# Shaping a nanobody against a DUF4286 protein

The target is a DUF4286 domain-containing protein from Bacteroidales.

Target sequence: MLVFNTTFQTDVNEARNFVIWAHEVYIPRALKCEGIKNARLNRILSHKDEKTECFSLQFDVESMANLHKFHISEGKSLSNDLEKIFNEKVVGFSTIMEVIEEC

Starting nanobody, numbered sequentially along the chain: QVQLVETGGGLVQAGGSLRLSCAASGSTFNTYYMGWFRQAPGKEREFVATILIPGGRTYYADSVKGRFTISRDNGKNMVYLQMHSLKPEDTAIYYCAALVPDSVRGYHYEEYWGQGTQVTVSS

Backbone model:
């Protein structure tokens, strides 16, 4: 099982709009993709900048093939839409993780 | 900004071997993914193999596991696909691909594809 995580940093004034868009658009569209499952959206509480908020959006991914297909199809479309709506007010970076242990 | 050039395709008999090479060139190369895809006539492009950076962990489509090996030369911008025990169903155009993070926004990826190299496996 893989986990695809994107950590987003938003301007504080855009944070609410970002969370709404992620819930209403990003997550439902990503979950329709084969092998993309179990969305988790977290607020990151330990960041130290009063002008920004940070979030982690995670998906379980069944295979690397599923992740690659997501990135070149719906994931590309979602990233383009995110850029159009939020421009420079939202930035991020992505991490691909392998589940080594679950208890 | 990133250019990918595949070499090493050709005609080979079933059970034979080929080694594909992908040379990456352009500006700063900082990729999460490099990999190989293939497309047979009348079919959609399908995933073959990838190598992650950092860590160098590799992943394969089930149809090629145990027969194909992806590798990367860290000192050169080269990715290889060593193919063994080739079957007629491996016949396709093989594409090298790279997904490169957008440094400005960071959550966006730019995709780069080579021109493809033909692999034909005869029975």
């Amino acid at each position: 099982m893989l986990v695809f995580n994107t950590t987003f940093q938003t301007d504080v004034n855009e944070a609410r709009n970002f969370v709404i868009w992620a819930h209403e658009v990003y997550i439902p569209r990503a979950l329709k993709c084969e092998g993309i499952k179990n969305a988790r959206l977290n607020r990151i509480l330990s960041h130290k900048d009063e002008k920004t908020e940070c979030f982690s959006l995670q998906f379980d991914v069944e295979s690397m093939a599923n992740l690659h297909k997501f990135h070149i199809s719906e994931g590309k479309s979602l990233s383009n839409d995110l850029e159009k709506i939020f421009n420079e007010k939202v930035v991020g970076f992505s991490t691909i993780m392998e589940v080594i242990e679950e208890c | 900004q990133v250019q990918l050039v595949e070499t090493g395709g050709g005609l080979v008999q079933a059970g034979g071997s080929l080694r594909l090479s992908c040379a990456a060139s352009g500006s700063t190369f900082n990729t999460y993914y490099m990999g190989w895809f293939r497309q047979a006539p009348g079919k959609e492009r399908e995933f073959v193999a990838t190598i992650l950076i950092p860590g160098g962990r590799t992943y394969y489509a089930d149809s090629v596991k145990g027969r194909f090996t992806i590798s990367r030369d860290n000192g050169k911008n080269m990715v290889y696909l060593q193919m063994h025990s080739l079957k007629p169903e491996d016949t396709a155009i093989y594409y090298c691909a790279a997904l490169v993070p957008d440094s400005v926004r960071g959550y966006h990826y730019e995709e780069y594809w080579g021109q493809g190299t033909q692999v034909t496996v005869s029975s």

Every structure and outcome here comes from computer prediction, and none has been measured in an experiment.

## The aromatic side chains of CDR1 and CDR3

Step 1 changes the binder's tyrosine 32 to arginine and tyrosine 107 to asparagine, and the predicted strength of binding shrinks sharply. In the starting design, Tyr32 in CDR1 hydrogen-bonds to the backbone of target Ser94. Tyr107 in CDR3 nestles among the target's Phe8, Ser79, Leu82, Val90 and Val91 and hydrogen-bonds to Glu83. The variant cannot be placed reliably, and either substitution could be responsible.

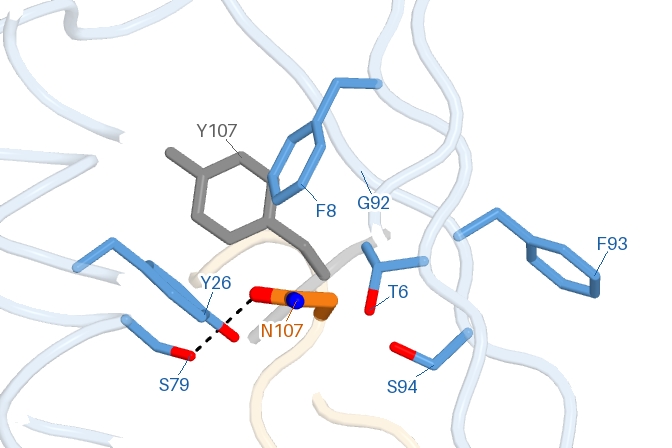
Tyrosine 107 to asparagine near Phe8, Ser79 and Ser94, with the old side chain gray, the new one orange and target residues blue. Dashes in these pictures mark polar contacts in a single prediction; the description keeps to bonds found in a majority of the models.

Step 2 modifies the binder through tyrosine 107 to threonine alone, and its predicted affinity falls. Again no dependable pose emerges. Threonine is probably too short to fill the largely hydrophobic pocket that the ring occupies between the target's helix and strands.

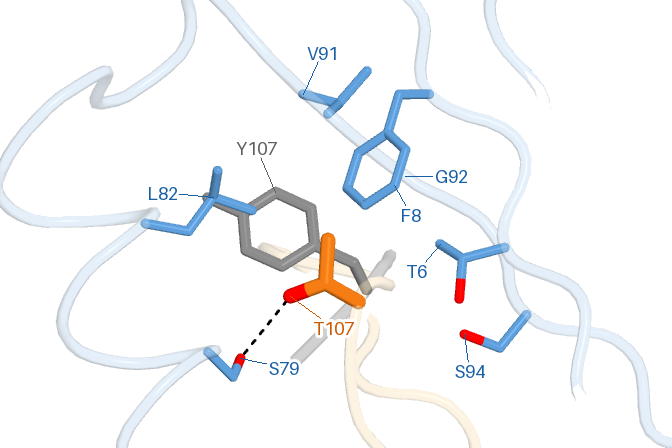
Tyrosine 107 to threonine, with target Phe8, Leu82 and Val91.

In step 3, upon changing tyrosine 33 to phenylalanine and tyrosine 109 to glycine, the complex is predicted to form less readily. Binder Tyr33 lies against target His68 and Ile96, and binder Tyr109 against target His71 and Ser94. The variant's position is uncertain. Losing a whole ring at 109 is the bigger chemical change, but the effects cannot be separated.

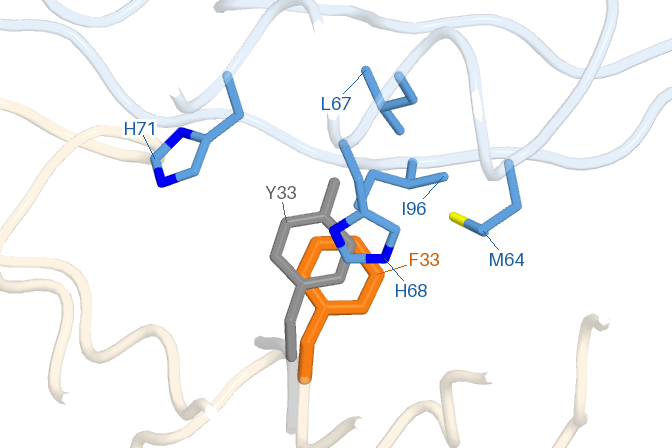
Tyrosine 33 to phenylalanine, with target Met64, His68, His71 and Ile96.

## CDR2 and the loops facing the strands

With proline 54 to serine in step 4, the modelled complex seems just as tightly bound. Neither residue at this CDR2 position makes lasting contact with the target, which may explain the indifference. The starting sequence remains the working design.

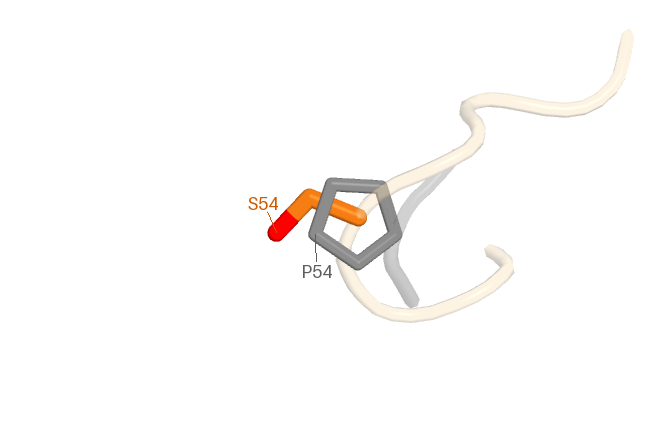
Proline 54 to serine, with no target residue near enough to be drawn.

The step 5 variant, tyrosine 33 to lysine with glycine 106 to methionine, is predicted to bind far worse. It has no trustworthy pose. Lysine brings a charge where a ring meets target Ile96. Binder Gly106 just grazes the target strand at Gly92, Phe93 and Ser94, where methionine may not fit. Either could be the cause.

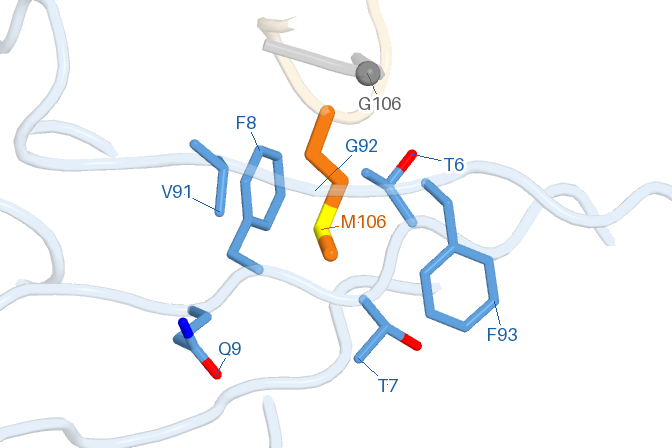
Glycine 106 to methionine, with the variant laid onto the earlier pose near target Phe8, Val91, Gly92 and Phe93.

## CDR3 along the target's helices

Step 6 combines leucine 99 to isoleucine with tyrosine 109 to phenylalanine, and in the prediction it looks like a better binder than the working design. Binder residue 99 shifts its contact from target His71 to His68. Phe109 keeps the target's His71 and Ser94 and adds Phe4, while binder Tyr33 now reaches target Met64. A ring without a hydroxyl may suit Phe4, though neither substitution can be credited alone. Both join the working design.

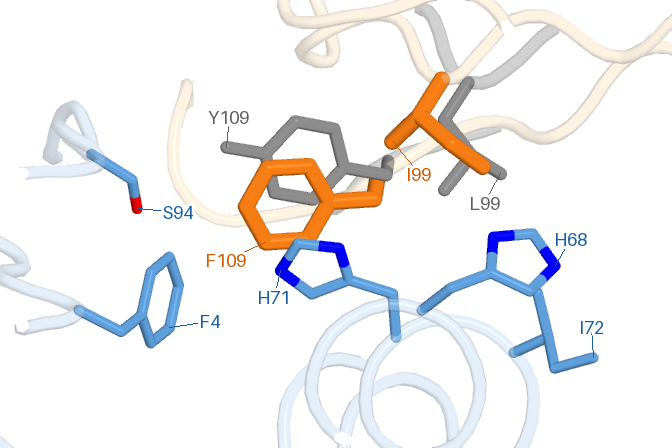
Leucine 99 to isoleucine and tyrosine 109 to phenylalanine, with target Phe4, His68, His71 and Ser94.

For the histidine 108 to lysine variant in step 7, the computed strength of binding grows markedly. Both side chains lie along the target's Ser79, Asn80 and Glu83. Histidine offers Glu83 a hydrogen bond, whereas lysine forms a salt bridge with it and hydrogen-bonds to Asn80. A flexible, reliably positive side chain apparently suits this acidic spot, even though binder Tyr107 loses its backbone hydrogen bond to target Ser79. Lys108 is carried forward.

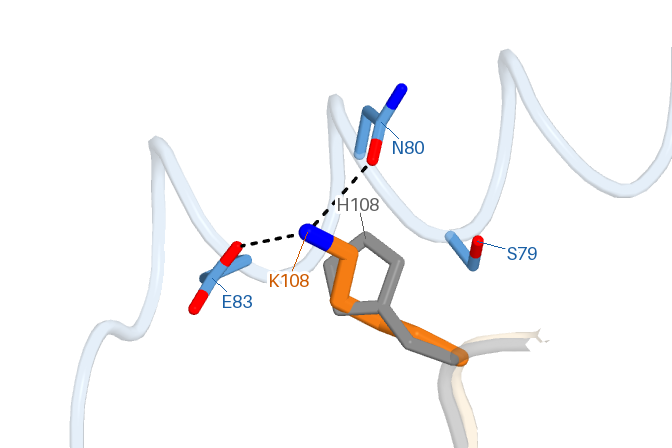
Histidine 108 to lysine, with target Ser79, Asn80 and Glu83.

## The tyrosines at 33 and 107

Step 8 alters the binder through tyrosine 33 to leucine and tyrosine 107 to histidine, and its expected affinity falls steeply. In the working design, Tyr33 touches the target's Met64, His68, His71 and Ile96 and hydrogen-bonds to His71. Leucine cannot make that side-chain bond, and histidine offers the pocket at 107 a smaller, more polar ring. With no reliable pose, these remain possible explanations.

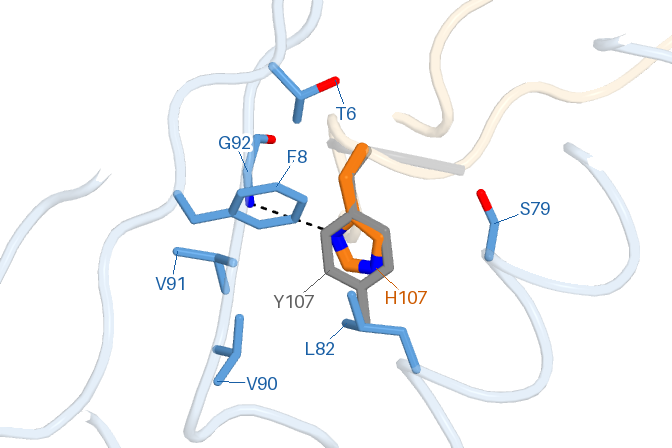
Tyrosine 107 to histidine, with target Phe8, Leu82, Val90 and Val91.

In step 9, upon changing tyrosine 107 to serine, the complex is predicted to form far less readily. The model finds no convincing placement. Serine, like threonine, keeps a hydroxyl but lacks the ring, suggesting that the pocket around target Phe8 and Leu82 needs the bulk of tyrosine.

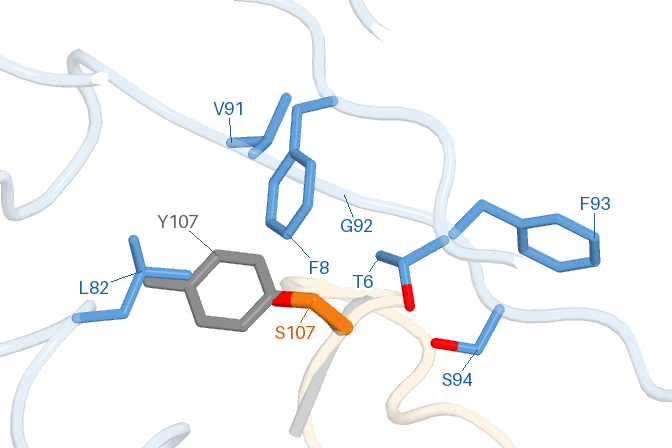
Tyrosine 107 to serine, with target Phe8, Leu82 and Val91.

## Around target Ile72 and the charged contacts

With glutamate 111 to aspartate in step 10, the modelled complex seems about as tightly bound. The shorter acid still touches target Ile72 and keeps the salt bridge to Lys76, so length seems to matter little here. Binder Trp113 also meets Ile72, with no evident benefit. Glu111 stays.

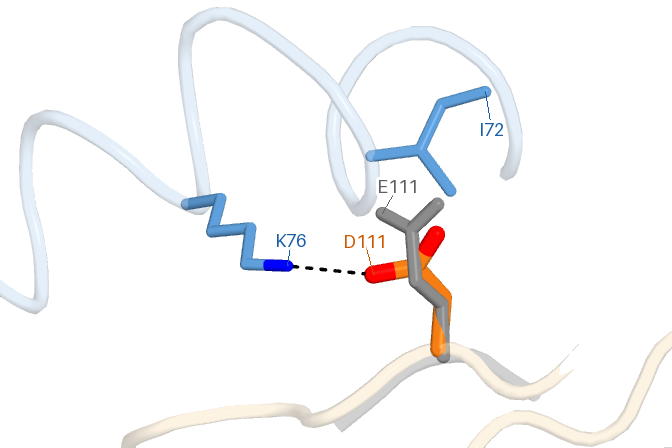
Glutamate 111 to aspartate, with target Ile72 and Lys76.

The isoleucine 99 to phenylalanine variant in step 11 probably binds about equally well, by the prediction. The ring keeps target His68 and adds Ile72. Meanwhile binder Tyr32 trades its hydrogen bond to the Ser94 backbone for contact with target Thr95 and Ile96, and binder Tyr33 and Phe109 lose target His68 and Phe4, respectively. Gains and losses may cancel, and Ile99 stays.

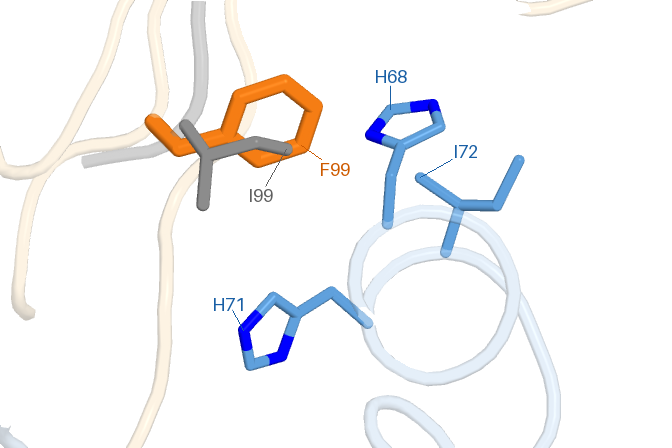
Isoleucine 99 to phenylalanine, with target His68, His71 and Ile72.

Step 12 pairs arginine 105 to lysine with glutamate 111 to arginine, and in the model it looks like a much worse binder than the working design. The nanobody adopts a different pose. Residue 105 leaves the target's Glu83, Asn87 and Glu88 and only brushes Arg16, while Arg111 meets target His23 and Glu24. Reversing the charge beside target Lys76 could disfavor the original site, but the change at 105 may contribute too.

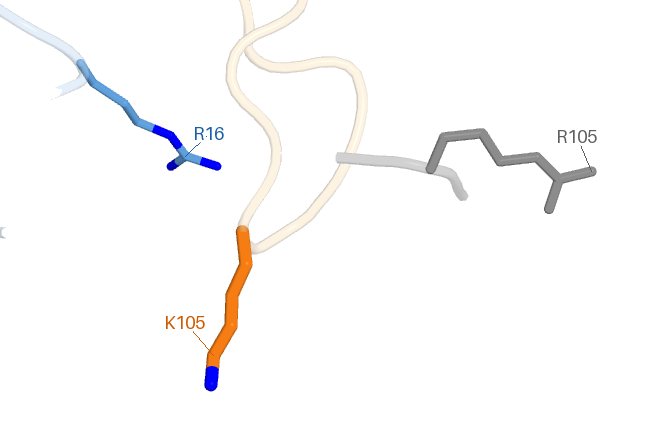
Arginine 105 to lysine, with the old binder laid onto the new pose near target Arg16.

## CDR1 and CDR3 across the strands and adjoining loop

For the tyrosine 32 to tryptophan variant in step 13, the predicted strength of binding persists. The larger ring gives up the hydrogen bond to the target's Ser94 backbone and spreads over Phe4, His71, Ser94 and Ile96. Binder Phe109 loses target Phe4 and meets Gly75 and Lys76, and binder Trp113 loses target His68. Tryptophan may be gaining surface at other residues' expense, and it is not kept.

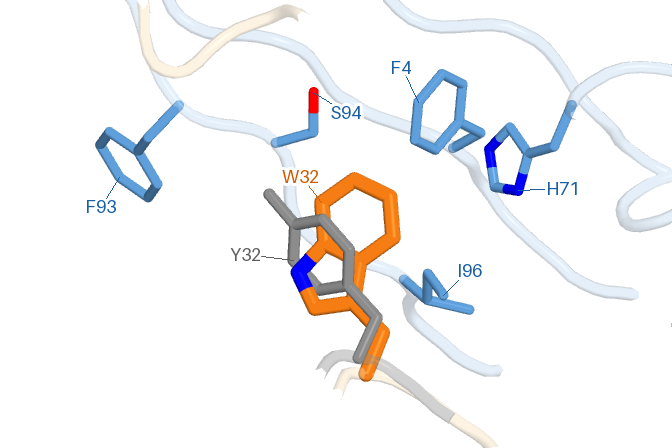
Tyrosine 32 to tryptophan, with target Phe4, His71, Ser94 and Ile96.

Through valine 104 to glycine and glutamate 111 to aspartate in step 14, the binder's computed affinity falls. Asp111 keeps the salt bridge to target Lys76 and was neutral alone, which points to Gly104 or the combination. Binder Val104 only skims target Val91, so its contacts explain little. Glycine may instead leave CDR3 too flexible.

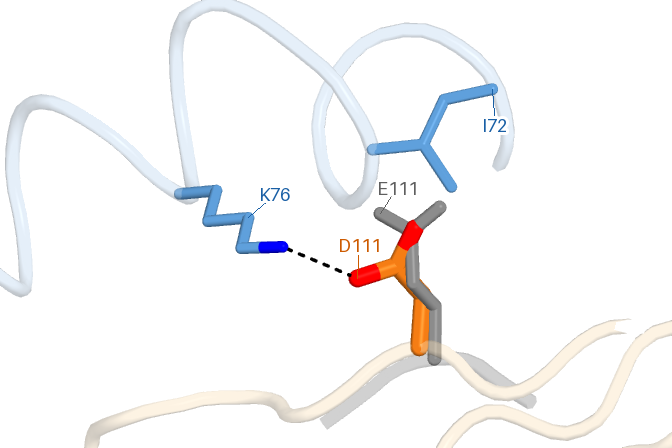
Glutamate 111 to aspartate, with target Ile72 and Lys76.

In step 15, upon changing only arginine 105 to lysine, the complex is predicted to form less readily. Lysine preserves the salt bridge to target Glu83 and the backbone hydrogen bond with Gly92. It loses contact with Glu88 and the hydrogen bonds to Asn87's side chain and backbone. Charge alone seems insufficient, as arginine's broad guanidinium group can engage several partners at once.

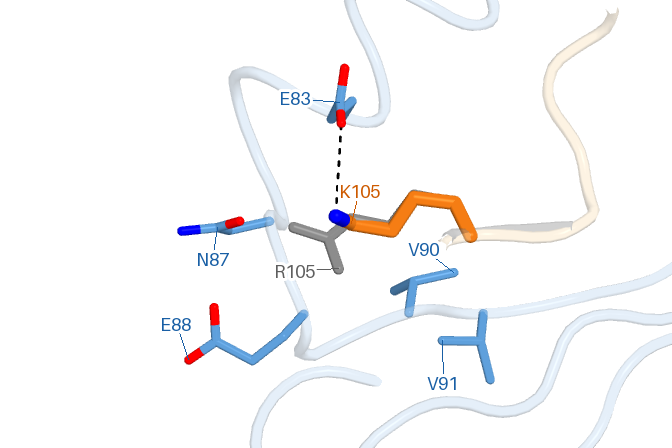
Arginine 105 to lysine, with target Glu83, Asn87 and Glu88.

With tyrosine 32 to phenylalanine in step 16, the modelled complex seems more tightly bound. The hydrogen bond to the target's Ser94 backbone goes, but the ring now rests against Phe4, Ser94, Thr95 and Ile96. Binder Tyr107 regains its backbone bond to target Ser79. Unlike tryptophan, phenylalanine shares target Phe4 with binder Phe109, so a compact nonpolar ring may fit best. Phe32 is kept.

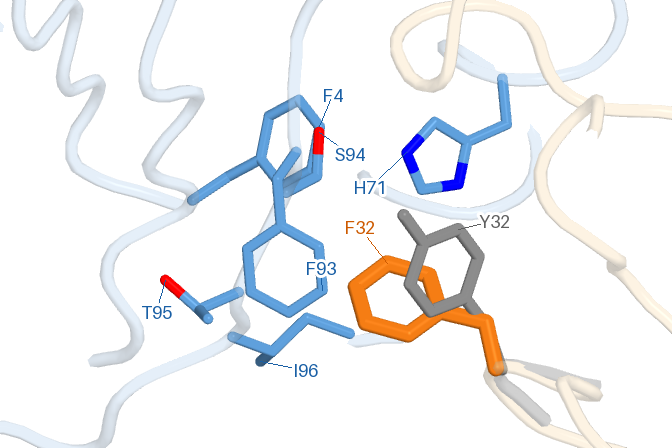
Tyrosine 32 to phenylalanine, with target Phe4, Ser94, Thr95 and Ile96.

## The whole interface

The best design carries Phe32, Ile99, Lys108 and Phe109. It has a confidently modelled interface and is predicted to bind far better than the starting nanobody.

Final sequence: QVQLVETGGGLVQAGGSLRLSCAASGSTFNTFYMGWFRQAPGKEREFVATILIPGGRTYYADSVKGRFTISRDNGKNMVYLQMHSLKPEDTAIYYCAAIVPDSVRGYKFEEYWGQGTQVTVSS

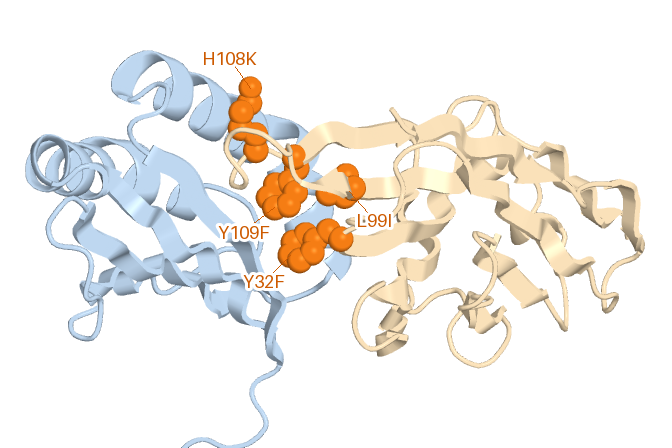
The final complex, with the target pale blue, the binder pale orange and side chains that differ from the start as orange spheres.

The predictions favor a large aromatic at binder position 107, filling the pocket lined by the target's Phe8, Leu82, Val90 and Val91. Near target Glu83 they favor positive charge: lysine at 108, and arginine specifically at 105, where it also engages the Asn87 and Glu88 loop.

Over target Phe4 and Ser94, they favor phenylalanine at 32 and, with less direct evidence, at 109. Binder Tyr33 spans target Met64, His68, His71 and Ile96 and seems worth keeping, although it was never changed alone. Position 99 accepts isoleucine or phenylalanine, 111 accepts either acid, and 54 tolerates serine.

The predictions argue against small polar residues at 107 and lysine at 105, while extra bulk at 32 or 99 brings no net gain. Glycine at 104 or 109, methionine at 106 and arginine at 32 or 111 also deserve caution, though each was seen only alongside another substitution.